User: The target is a bacterial muconolactone isomerase domain-containing protein.

Target sequence: MRTLLKVTLDVAAANKALMEGSLPKIMQSTIEKLKPEASYFYTVDGSRSCFFVFDLKDVSEIPAIAEPFFMQLNAKVDLSPVMNAEDLQKGLMNLQSIKGS

Starting minibinder: SQDIREQLADMMAWFVETIAEDTMKEAAKGSSEIQREAQRLKRENERVVADPGLSAEEKFEIAERIVNKLVPLFKRAEEAAEEAARASGGHQ

Modelled complex:
């Protein structure tokens, strides 16, 4: 299932983790595990932030994905199903079928 | 879809950028030498990112070396800022 992982890091926790070398390791491990189709790195109101679009195989994977961010980076973590343009077209076709068109 | 090696290289370049900016800001308080060094490392990273002749793996490796230089440089910037603050207070 195409999934958006959006992470906003606590400023102080991210600074500490970066100086200790744990932030690059957490991020590298995440990218290597999830193999995202897209990743973006940016700031929101001075906070280091990123999002990844990846294929979530099973919802039971969520604790292992989220926990390093929660526990080590004091982060806000959001996971959402997402659609690309092809997914949206399929969804609109299915919606018309449900309406009995 | 982005190649994983490109994603890792982009991650490392972003770490260089953010550590270098923090180091320059801290060094401005107490050491123009450390500030110039951090700026030089930031510019090196910018050249690496823009180099079409480097593979993603090469960009990752170079950025990693720059991060390893920047981490201790930031600690020196903090120390220099503390020394400058004591020197200013000591003239009071």
């Amino acid at each position: 299932m195409r999934t958006l992982l959006k992470v906003t890091l606590d400023v102080a926790a991210a600074n500490k983790a970066l100086m200790e070398g744990s932030l690059p390791k957490i991020m590298q491990s995440t990218i290597e595990k999830l193999k995202p189709e897209a990743s973006y790195f940016y700031t929101v109101d001075g906070s280091r932030s990123c999002f990844f679009v990846f294929d979530l195989k099973d919802v039971s994977e969520i604790p292992a994905i989220a926990e390093p961010f929660f526990m080590q980076l004091n982060a806000k973590v959001d996971l959402s199903p997402v659609m690309n343009a092809e997914d949206l077209q399929k969804g609109l076709m299915n919606l018309q079928s449900i309406k009995g068109s | 879809s982005q190649d994983i090696r490109e994603q890792l290289a982009d991650m490392m370049a972003w770490f260089v950028e953010t550590i270098a900016e923090d180091t320059m800001k801290e060094a401005a308080k107490g050491s123009s030498e450390i500030q110039r060094e951090a700026q030089r490392l930031k510019r090196e990273n910018e050249r690496v990112v823009a180099d079409p002749g480097l593979s993603a793996e090469e960009k990752f490796e170079i950025a990693e070396r720059i991060v390893n230089k920047l981490v201790p440089l930031f600690k020196r910037a903090e120390e220099a800022a503390e020394e400058a603050a004591r020197a200013s207070g000591g003239h009071q």

Expert: All structures and mutation effects here come from computation, and none is measured by experiment.

User: The first candidate has the binder mutation W14L. What happens?

Expert: Trp14 rests against the target's Phe41 and Arg48. Replacing it with leucine is expected to hurt, so the starting design remains the parent. No reliable binding arrangement is predicted. A broad aromatic ring probably covers the target's phenyl and guanidinium groups better than a small branched side chain can.

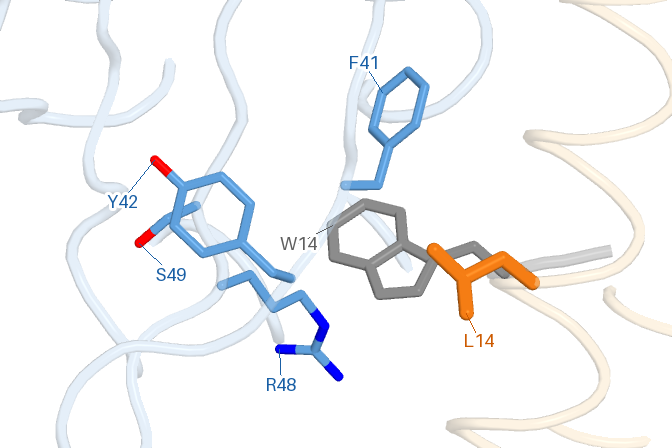
W14L near target Phe41 and Arg48, with the old side chain gray, the new one orange and target residues blue. These views use one predicted model apiece and draw its polar contacts as dashes; the text follows the consensus of the predictions, so the two can differ.

User: What about F15W?

Expert: The binder's Phe15 sits on a hydrophobic patch formed by target Leu18, Leu23, Pro24 and Met27. Tryptophan is expected to hurt and is not kept. The complex cannot be modelled with confidence, perhaps because the double ring is too large for that patch.

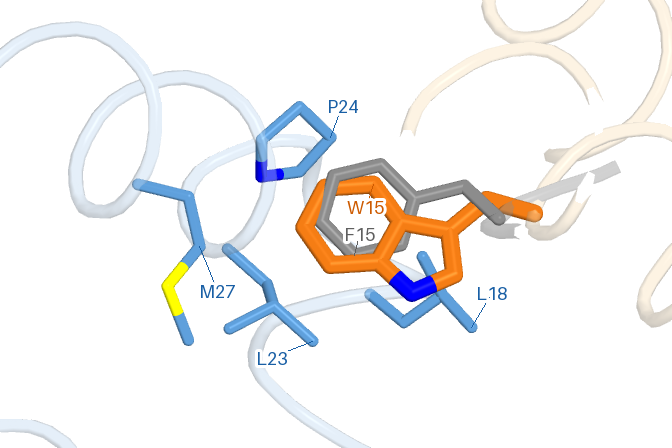
F15W among target Leu18, Leu23, Pro24 and Met27.

User: And L8D?

Expert: Leu8, in the binder's first helix, lies against target Gln28 and Ile31. This mutation is expected to hurt, and the parent stays. The binder's placement becomes uncertain. Aspartate likely gives up hydrophobic contact while putting a charge beside nonpolar Ile31.

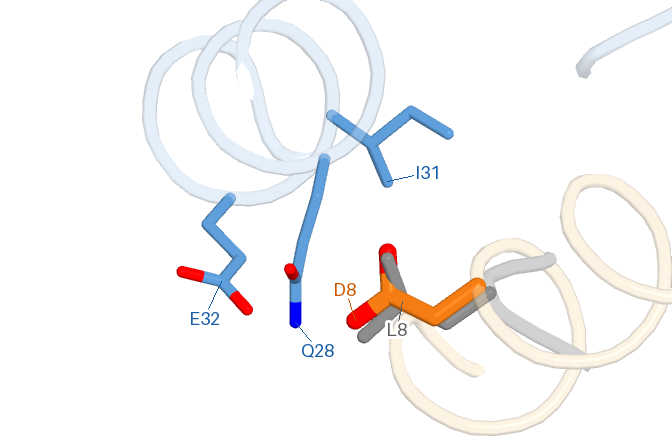
L8D beside target Gln28, Ile31 and Glu32.

User: What does V67L do?

Expert: Val67, in the binder's third helix, has no consistent contact with the target. Leucine is expected to help, making this candidate the new parent. Leu67 meets target Leu18, so one extra carbon seems to provide the reach to join the hydrophobic patch.

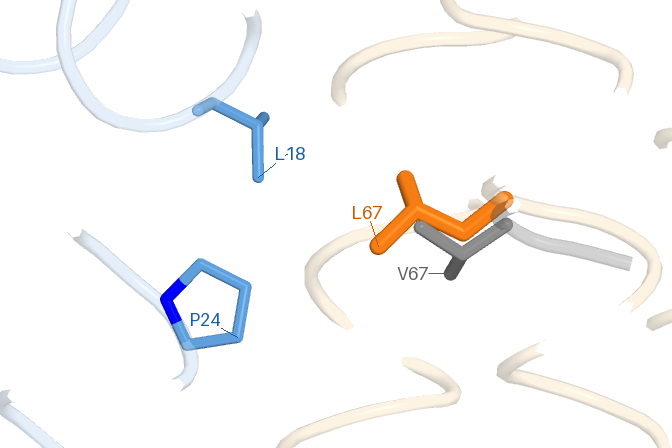
V67L with target Leu18 and Pro24.

User: How does Q7Y fare on that parent?

Expert: The binder's Gln7 hydrogen-bonds to the backbone of target Pro36 and to Ser39, which it also rests against. Tyrosine is expected to hurt badly, so Gln7 stays. No dependable model of the complex emerges. A rigid, bulky ring probably cannot reproduce the bonds of glutamine's flexible amide.

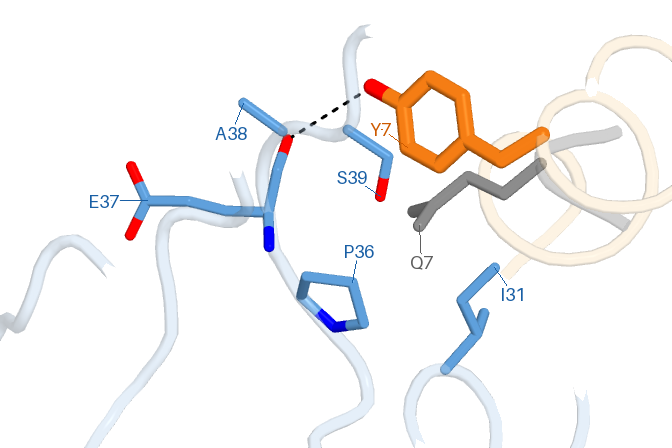
Q7Y near target Ile31, Pro36 and Ser39.

User: What if Q2T and F74L come together?

Expert: Gln2, in the binder's opening loop, pairs backbone to backbone with target Glu37, touches Ala38 and hydrogen-bonds to Ser39. Phe74, in its third helix, leans on target Met19. The pair is expected to hurt and is dropped. Leu74 still meets Met19, but Thr2 only grazes target Pro36 and Glu37. Losing the bonds along that strand is a plausible cause, though neither mutation is tested alone.

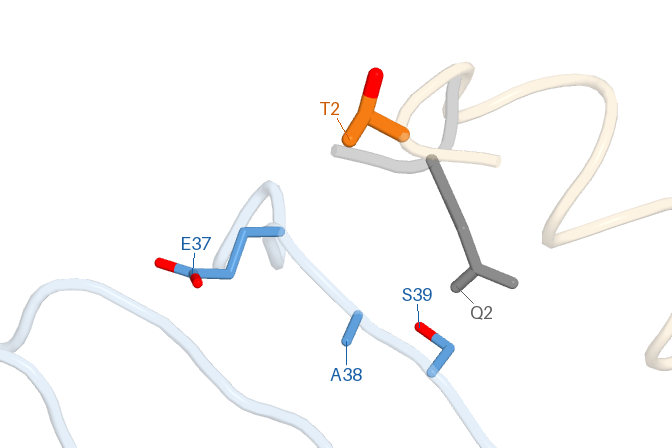
Q2T alongside target Glu37, Ala38 and Ser39.

User: And D22T with L67R?

Expert: The binder's Asp22 forms a salt bridge with target Arg48, and its Leu67 touches target Leu18. Little change is expected, and the parent is retained. Thr22 only brushes target Asn15 and Arg48, while Arg67 hydrogen-bonds to the backbone of Leu18, and binder Thr18 settles against Arg48. These gains may offset the lost contacts.

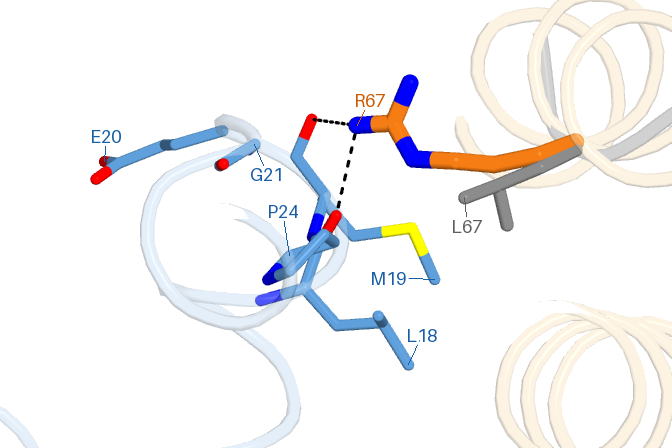
L67R near target Leu18, Met19 and Glu20.

User: What about M11F plus F60S?

Expert: The binder's Met11 nestles among target Pro24, Met27, Gln28, Ile31 and Phe41, while its Phe60 just reaches Gln28. Together the mutations are expected to hurt severely, and neither is kept. The binder can no longer be placed reliably. A stiff ring may not fit where methionine can bend, although removing Phe60 could also contribute.

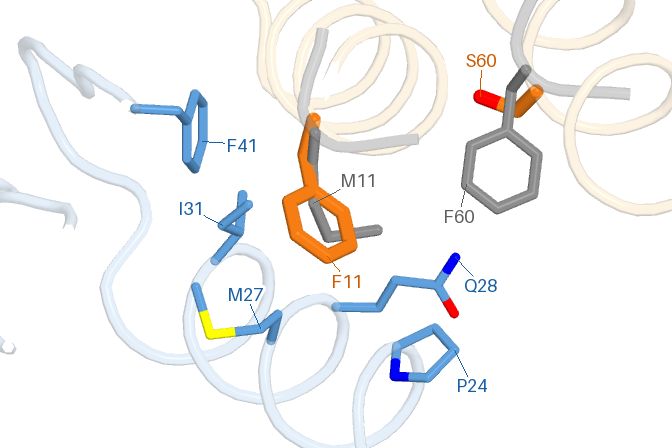
M11F and F60S with target Met27, Gln28, Ile31 and Phe41.

User: How does I19L do?

Expert: Ile19, in the binder's first helix, contacts target Leu18 and Met19. The swap is expected to help, and it joins V67L in the parent. Leu19 makes only light contact with target Leu18 and Arg48, so the contacts do not explain the gain. Leucine's greater preference for helices is one possibility.

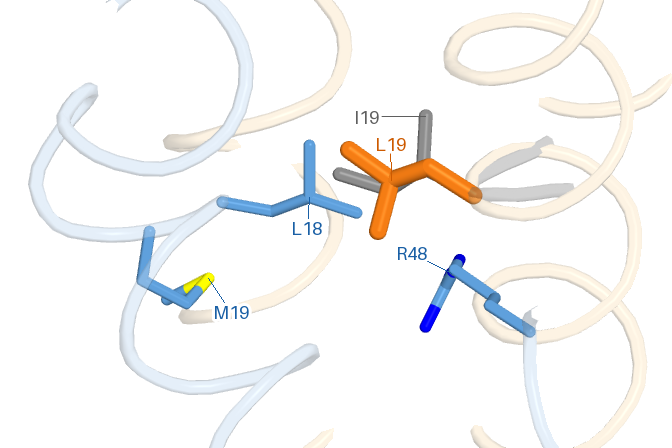
I19L beside target Leu18, Met19 and Arg48.

User: What happens with D10A and F15L?

Expert: The binder's Asp10 skims target Phe41, and its Phe15 covers target Leu18, Leu23, Pro24 and Met27. This pair is expected to help greatly, and both enter the parent. Ala10 now rests on Phe41, and Leu15 keeps the patch apart from Met27. Binder Trp14 trades packing against target Tyr42 for a hydrogen bond to its backbone. Binder Asp22 bonds to target Asn15, binder Thr18 lies against target Arg48, and binder Ile4 leaves target Ile31. Removing a charge beside a ring and trimming a bulky side chain may let the helix seat better, but the credit cannot be divided.

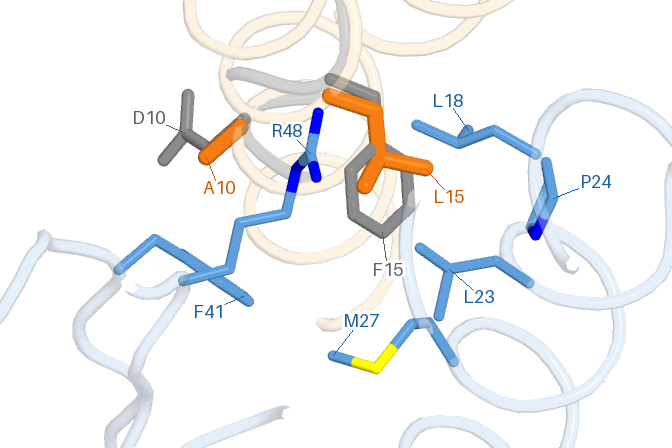
F15L and D10A with target Leu18, Leu23, Pro24, Met27 and Phe41.

User: And L15E with L19A?

Expert: Both binder leucines touch target Leu18, and Leu15 also meets target Leu23 and Pro24. The combination is expected to hurt a great deal, so both leucines stay. Glu15 holds only Leu23, and Ala19 scarcely reaches target Leu18 and Arg48. Among other shifts, binder Trp14 loses its bond to target Tyr42. Adding a charge and shortening a side chain likely leave the hydrophobic patch poorly covered.

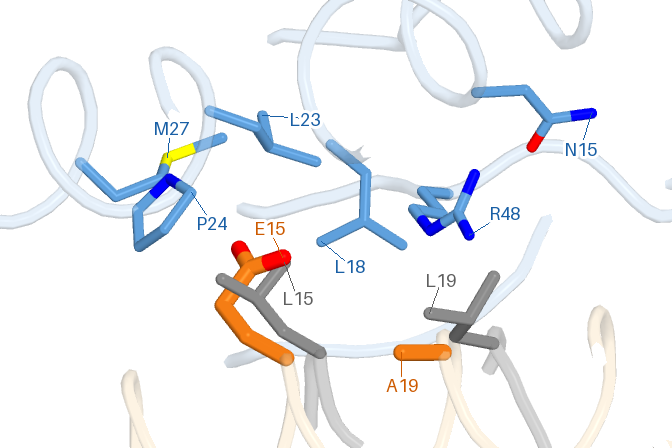
L15E and L19A near target Leu18, Leu23, Pro24 and Arg48.

User: What about Q2E and K42L?

Expert: The binder's Gln2 bonds to target Glu37 and Ser39, while Lys42, in its second helix, has no lasting target contact. The result is expected to be about even, and the parent stands. Neither new residue holds a steady contact. The loop's bonds may therefore be dispensable, which weakens the case for blaming Q2T in the earlier pair.

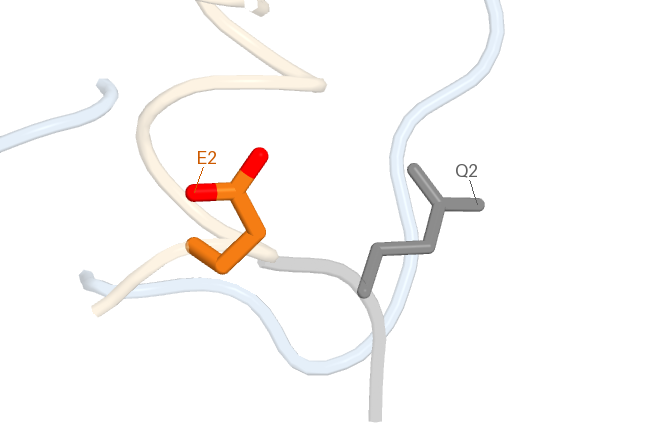
Q2E, with the old binder laid onto the new pose and no target residue close enough to draw.

User: How do L8F and F60L fare?

Expert: The binder's Leu8 and Phe60 both touch target Gln28, and Leu8 also meets target Ile31. These mutations are expected to hurt and are left out. Phe8 keeps both partners and adds target Glu32, but Leu60 falls out of contact. Binder Gln2, Ile4 and Gln7 rearrange their contacts too. The larger ring may displace the start of the helix, or the loss at position 60 may matter.

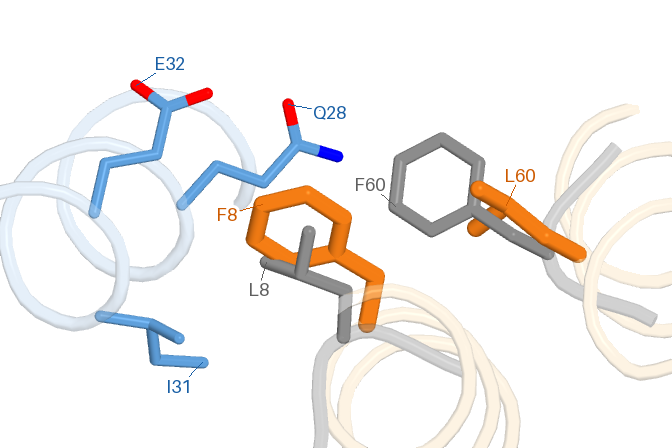
L8F and F60L by target Gln28, Ile31 and Glu32.

User: And Q7F together with W14Q?

Expert: The binder's Gln7 bonds to target Pro36 and Ser39. Its Trp14 contacts target Met27, Phe41, Arg48 and Ser49 and bonds to the Tyr42 backbone. This candidate is expected to hurt sharply and is set aside. Its predicted placement is unreliable. Both changes probably cost something, since each resembles an earlier unfavorable mutation, Q7Y or W14L.

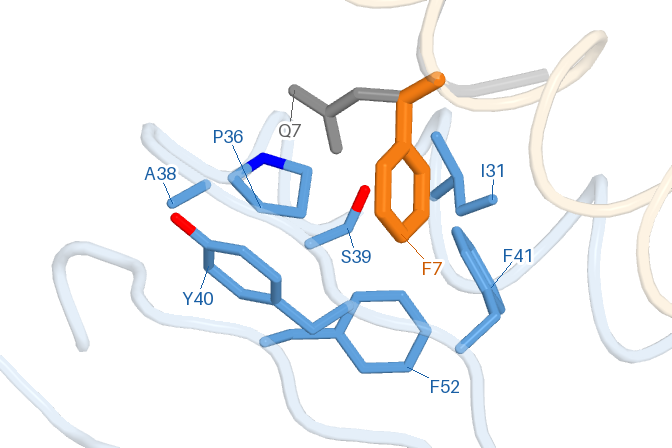
Q7F, laid onto the earlier design's pose, near target Pro36, Ser39 and Phe41.

User: What does L8T with T18E do?

Expert: The binder's Leu8 lies on target Gln28 and Ile31, and its Thr18 touches and hydrogen-bonds to target Arg48. The pair is expected to hurt considerably, leaving the parent unchanged. Thr8 retains only Ile31, and Glu18 hardly meets target Thr43 and Arg48, forming no salt bridge. Binder Ala10 also loses target Phe41, and binder Trp14 its bond to target Tyr42. Weakening two separate points may loosen the whole helix.

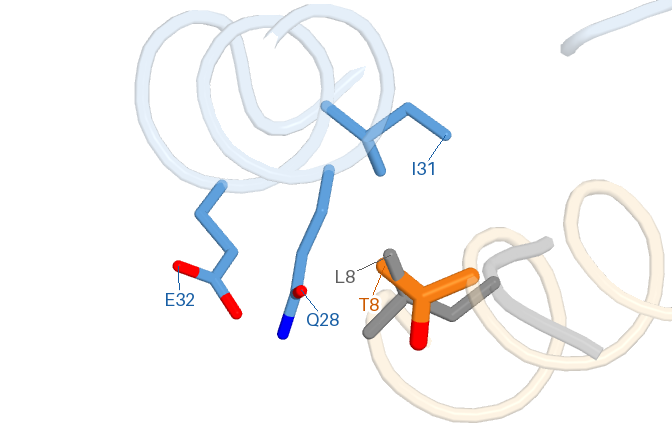
L8T next to target Gln28, Ile31 and Glu32.

User: What about W14Y and K75I?

Expert: The binder's Trp14 occupies the site around target Phe41 and Arg48, and Lys75, in its third helix, touches target Met19. No real difference is expected, so neither is adopted. Tyr14 lies against target Phe41, Tyr42 and Arg48, bonding to Thr43 and the backbones of Tyr42 and Ser49. Ile75 keeps Met19, while binder Asp22 and Phe74 lose target Asn15. Another aromatic ring apparently can stand in for tryptophan.

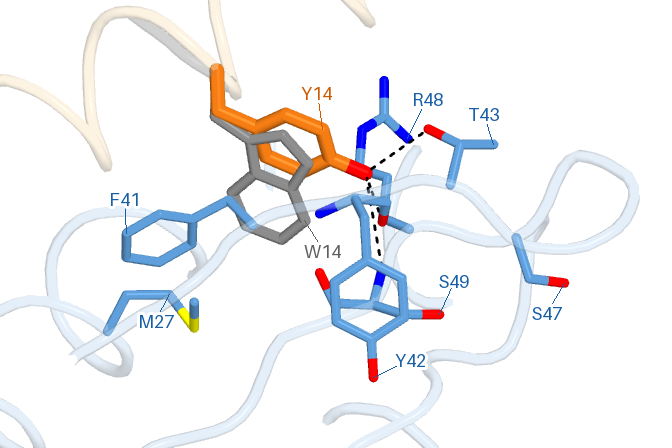
W14Y among target Phe41, Tyr42, Thr43, Arg48 and Ser49.

User: And I4L with W14F?

Expert: The binder's Ile4 touches target Lys35, and its Trp14 has the same site, including the bond to target Tyr42. The effect is expected to be neutral, and the parent carries on. Leu4 shifts to target Ile31, while Phe14 contacts target Phe41, Tyr42, Thr43 and Arg48 without a hydrogen bond. This suggests that the ring matters more than the bond.

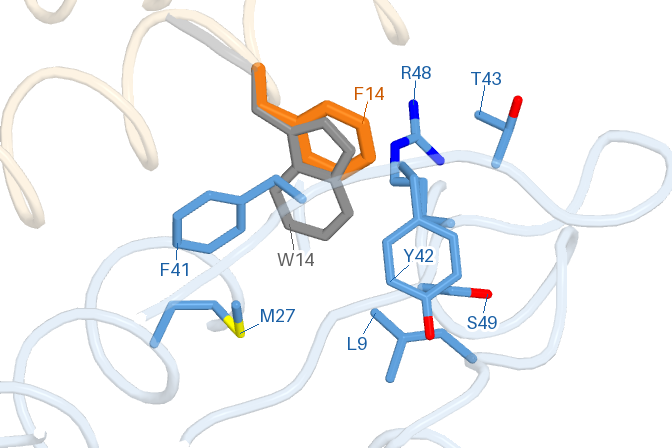
W14F among target Phe41, Tyr42, Thr43 and Arg48.

User: How does I4Y do?

Expert: Ile4 meets target Lys35 from the start of the binder's first helix. Tyrosine is expected to make little difference and is not carried forward. It contacts target Ile31 and Glu32, while binder Gln7 loses its packing against target Pro36. This edge position seems tolerant of different shapes.

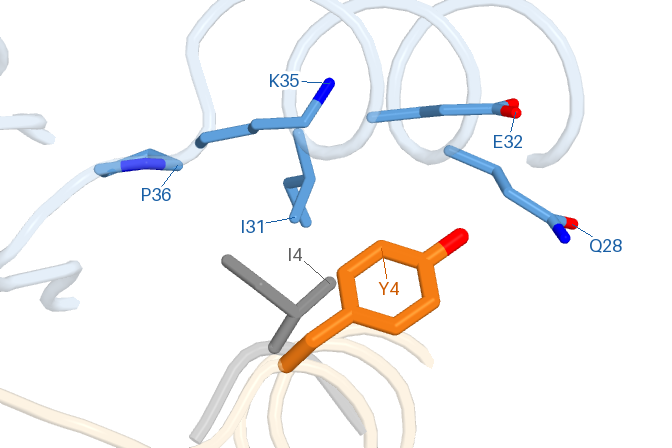
I4Y near target Ile31, Glu32, Lys35 and Pro36.

User: What about Q35E?

Expert: Gln35, in the binder's second helix, makes no regular contact with the target. Glutamate is expected to leave things much as they are, and the parent stays. It makes no regular contact either, which probably explains the result.

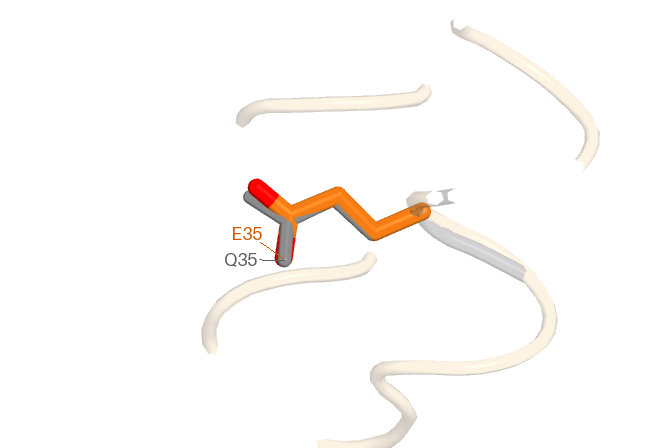
Q35E, with no target residue near enough to draw.

User: Which design is best overall?

Expert: The parent carrying D10A, F15L, I19L and V67L is predicted to be far better than the start, and its interface is modelled with confidence.

Its sequence: SQDIREQLAAMMAWLVETLAEDTMKEAAKGSSEIQREAQRLKRENERVVADPGLSAEEKFEIAERILNKLVPLFKRAEEAAEEAARASGGHQ

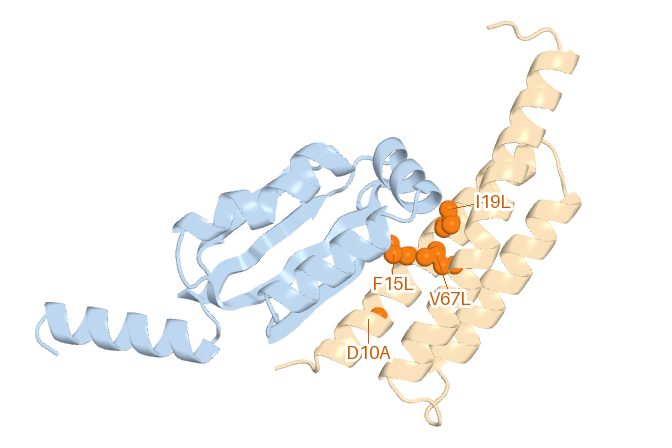
The whole final complex, with the target pale blue, the binder pale orange and side chains that differ from the start as orange spheres.

User: What does this target want from a binder?

Expert: The predictions favor an interface carried by the binder's first helix, with a hydrophobic face of closely matched sizes. That means Leu8 and flexible Met11 against target Gln28 and Ile31, leucines at 15 and 19 around target Leu18, and small Ala10 beside target Phe41. Binder position 14 calls for an aromatic ring against target Phe41 and Arg48. From the third helix, Leu67 reaches target Leu18, Phe60 meets target Gln28, and Val71, Phe74 and Lys75 cover target Met19.

Polar contacts flank that face. Binder Gln7 bonds to target Pro36 and Ser39, and binder Thr18 and Asp22 engage target Arg48, though the salt bridge appears replaceable. Binder position 4 and the tested second-helix sites look permissive.

The predictions disfavor charges at binder positions 8 and 15, tryptophan at 15, rings at 7 and loss of the ring at 14. Phenylalanine at 8 or 11, threonine at 8, glutamate at 18 and alanine at 19 also look unfavorable, but like the charge at 15, they are seen only in paired mutations.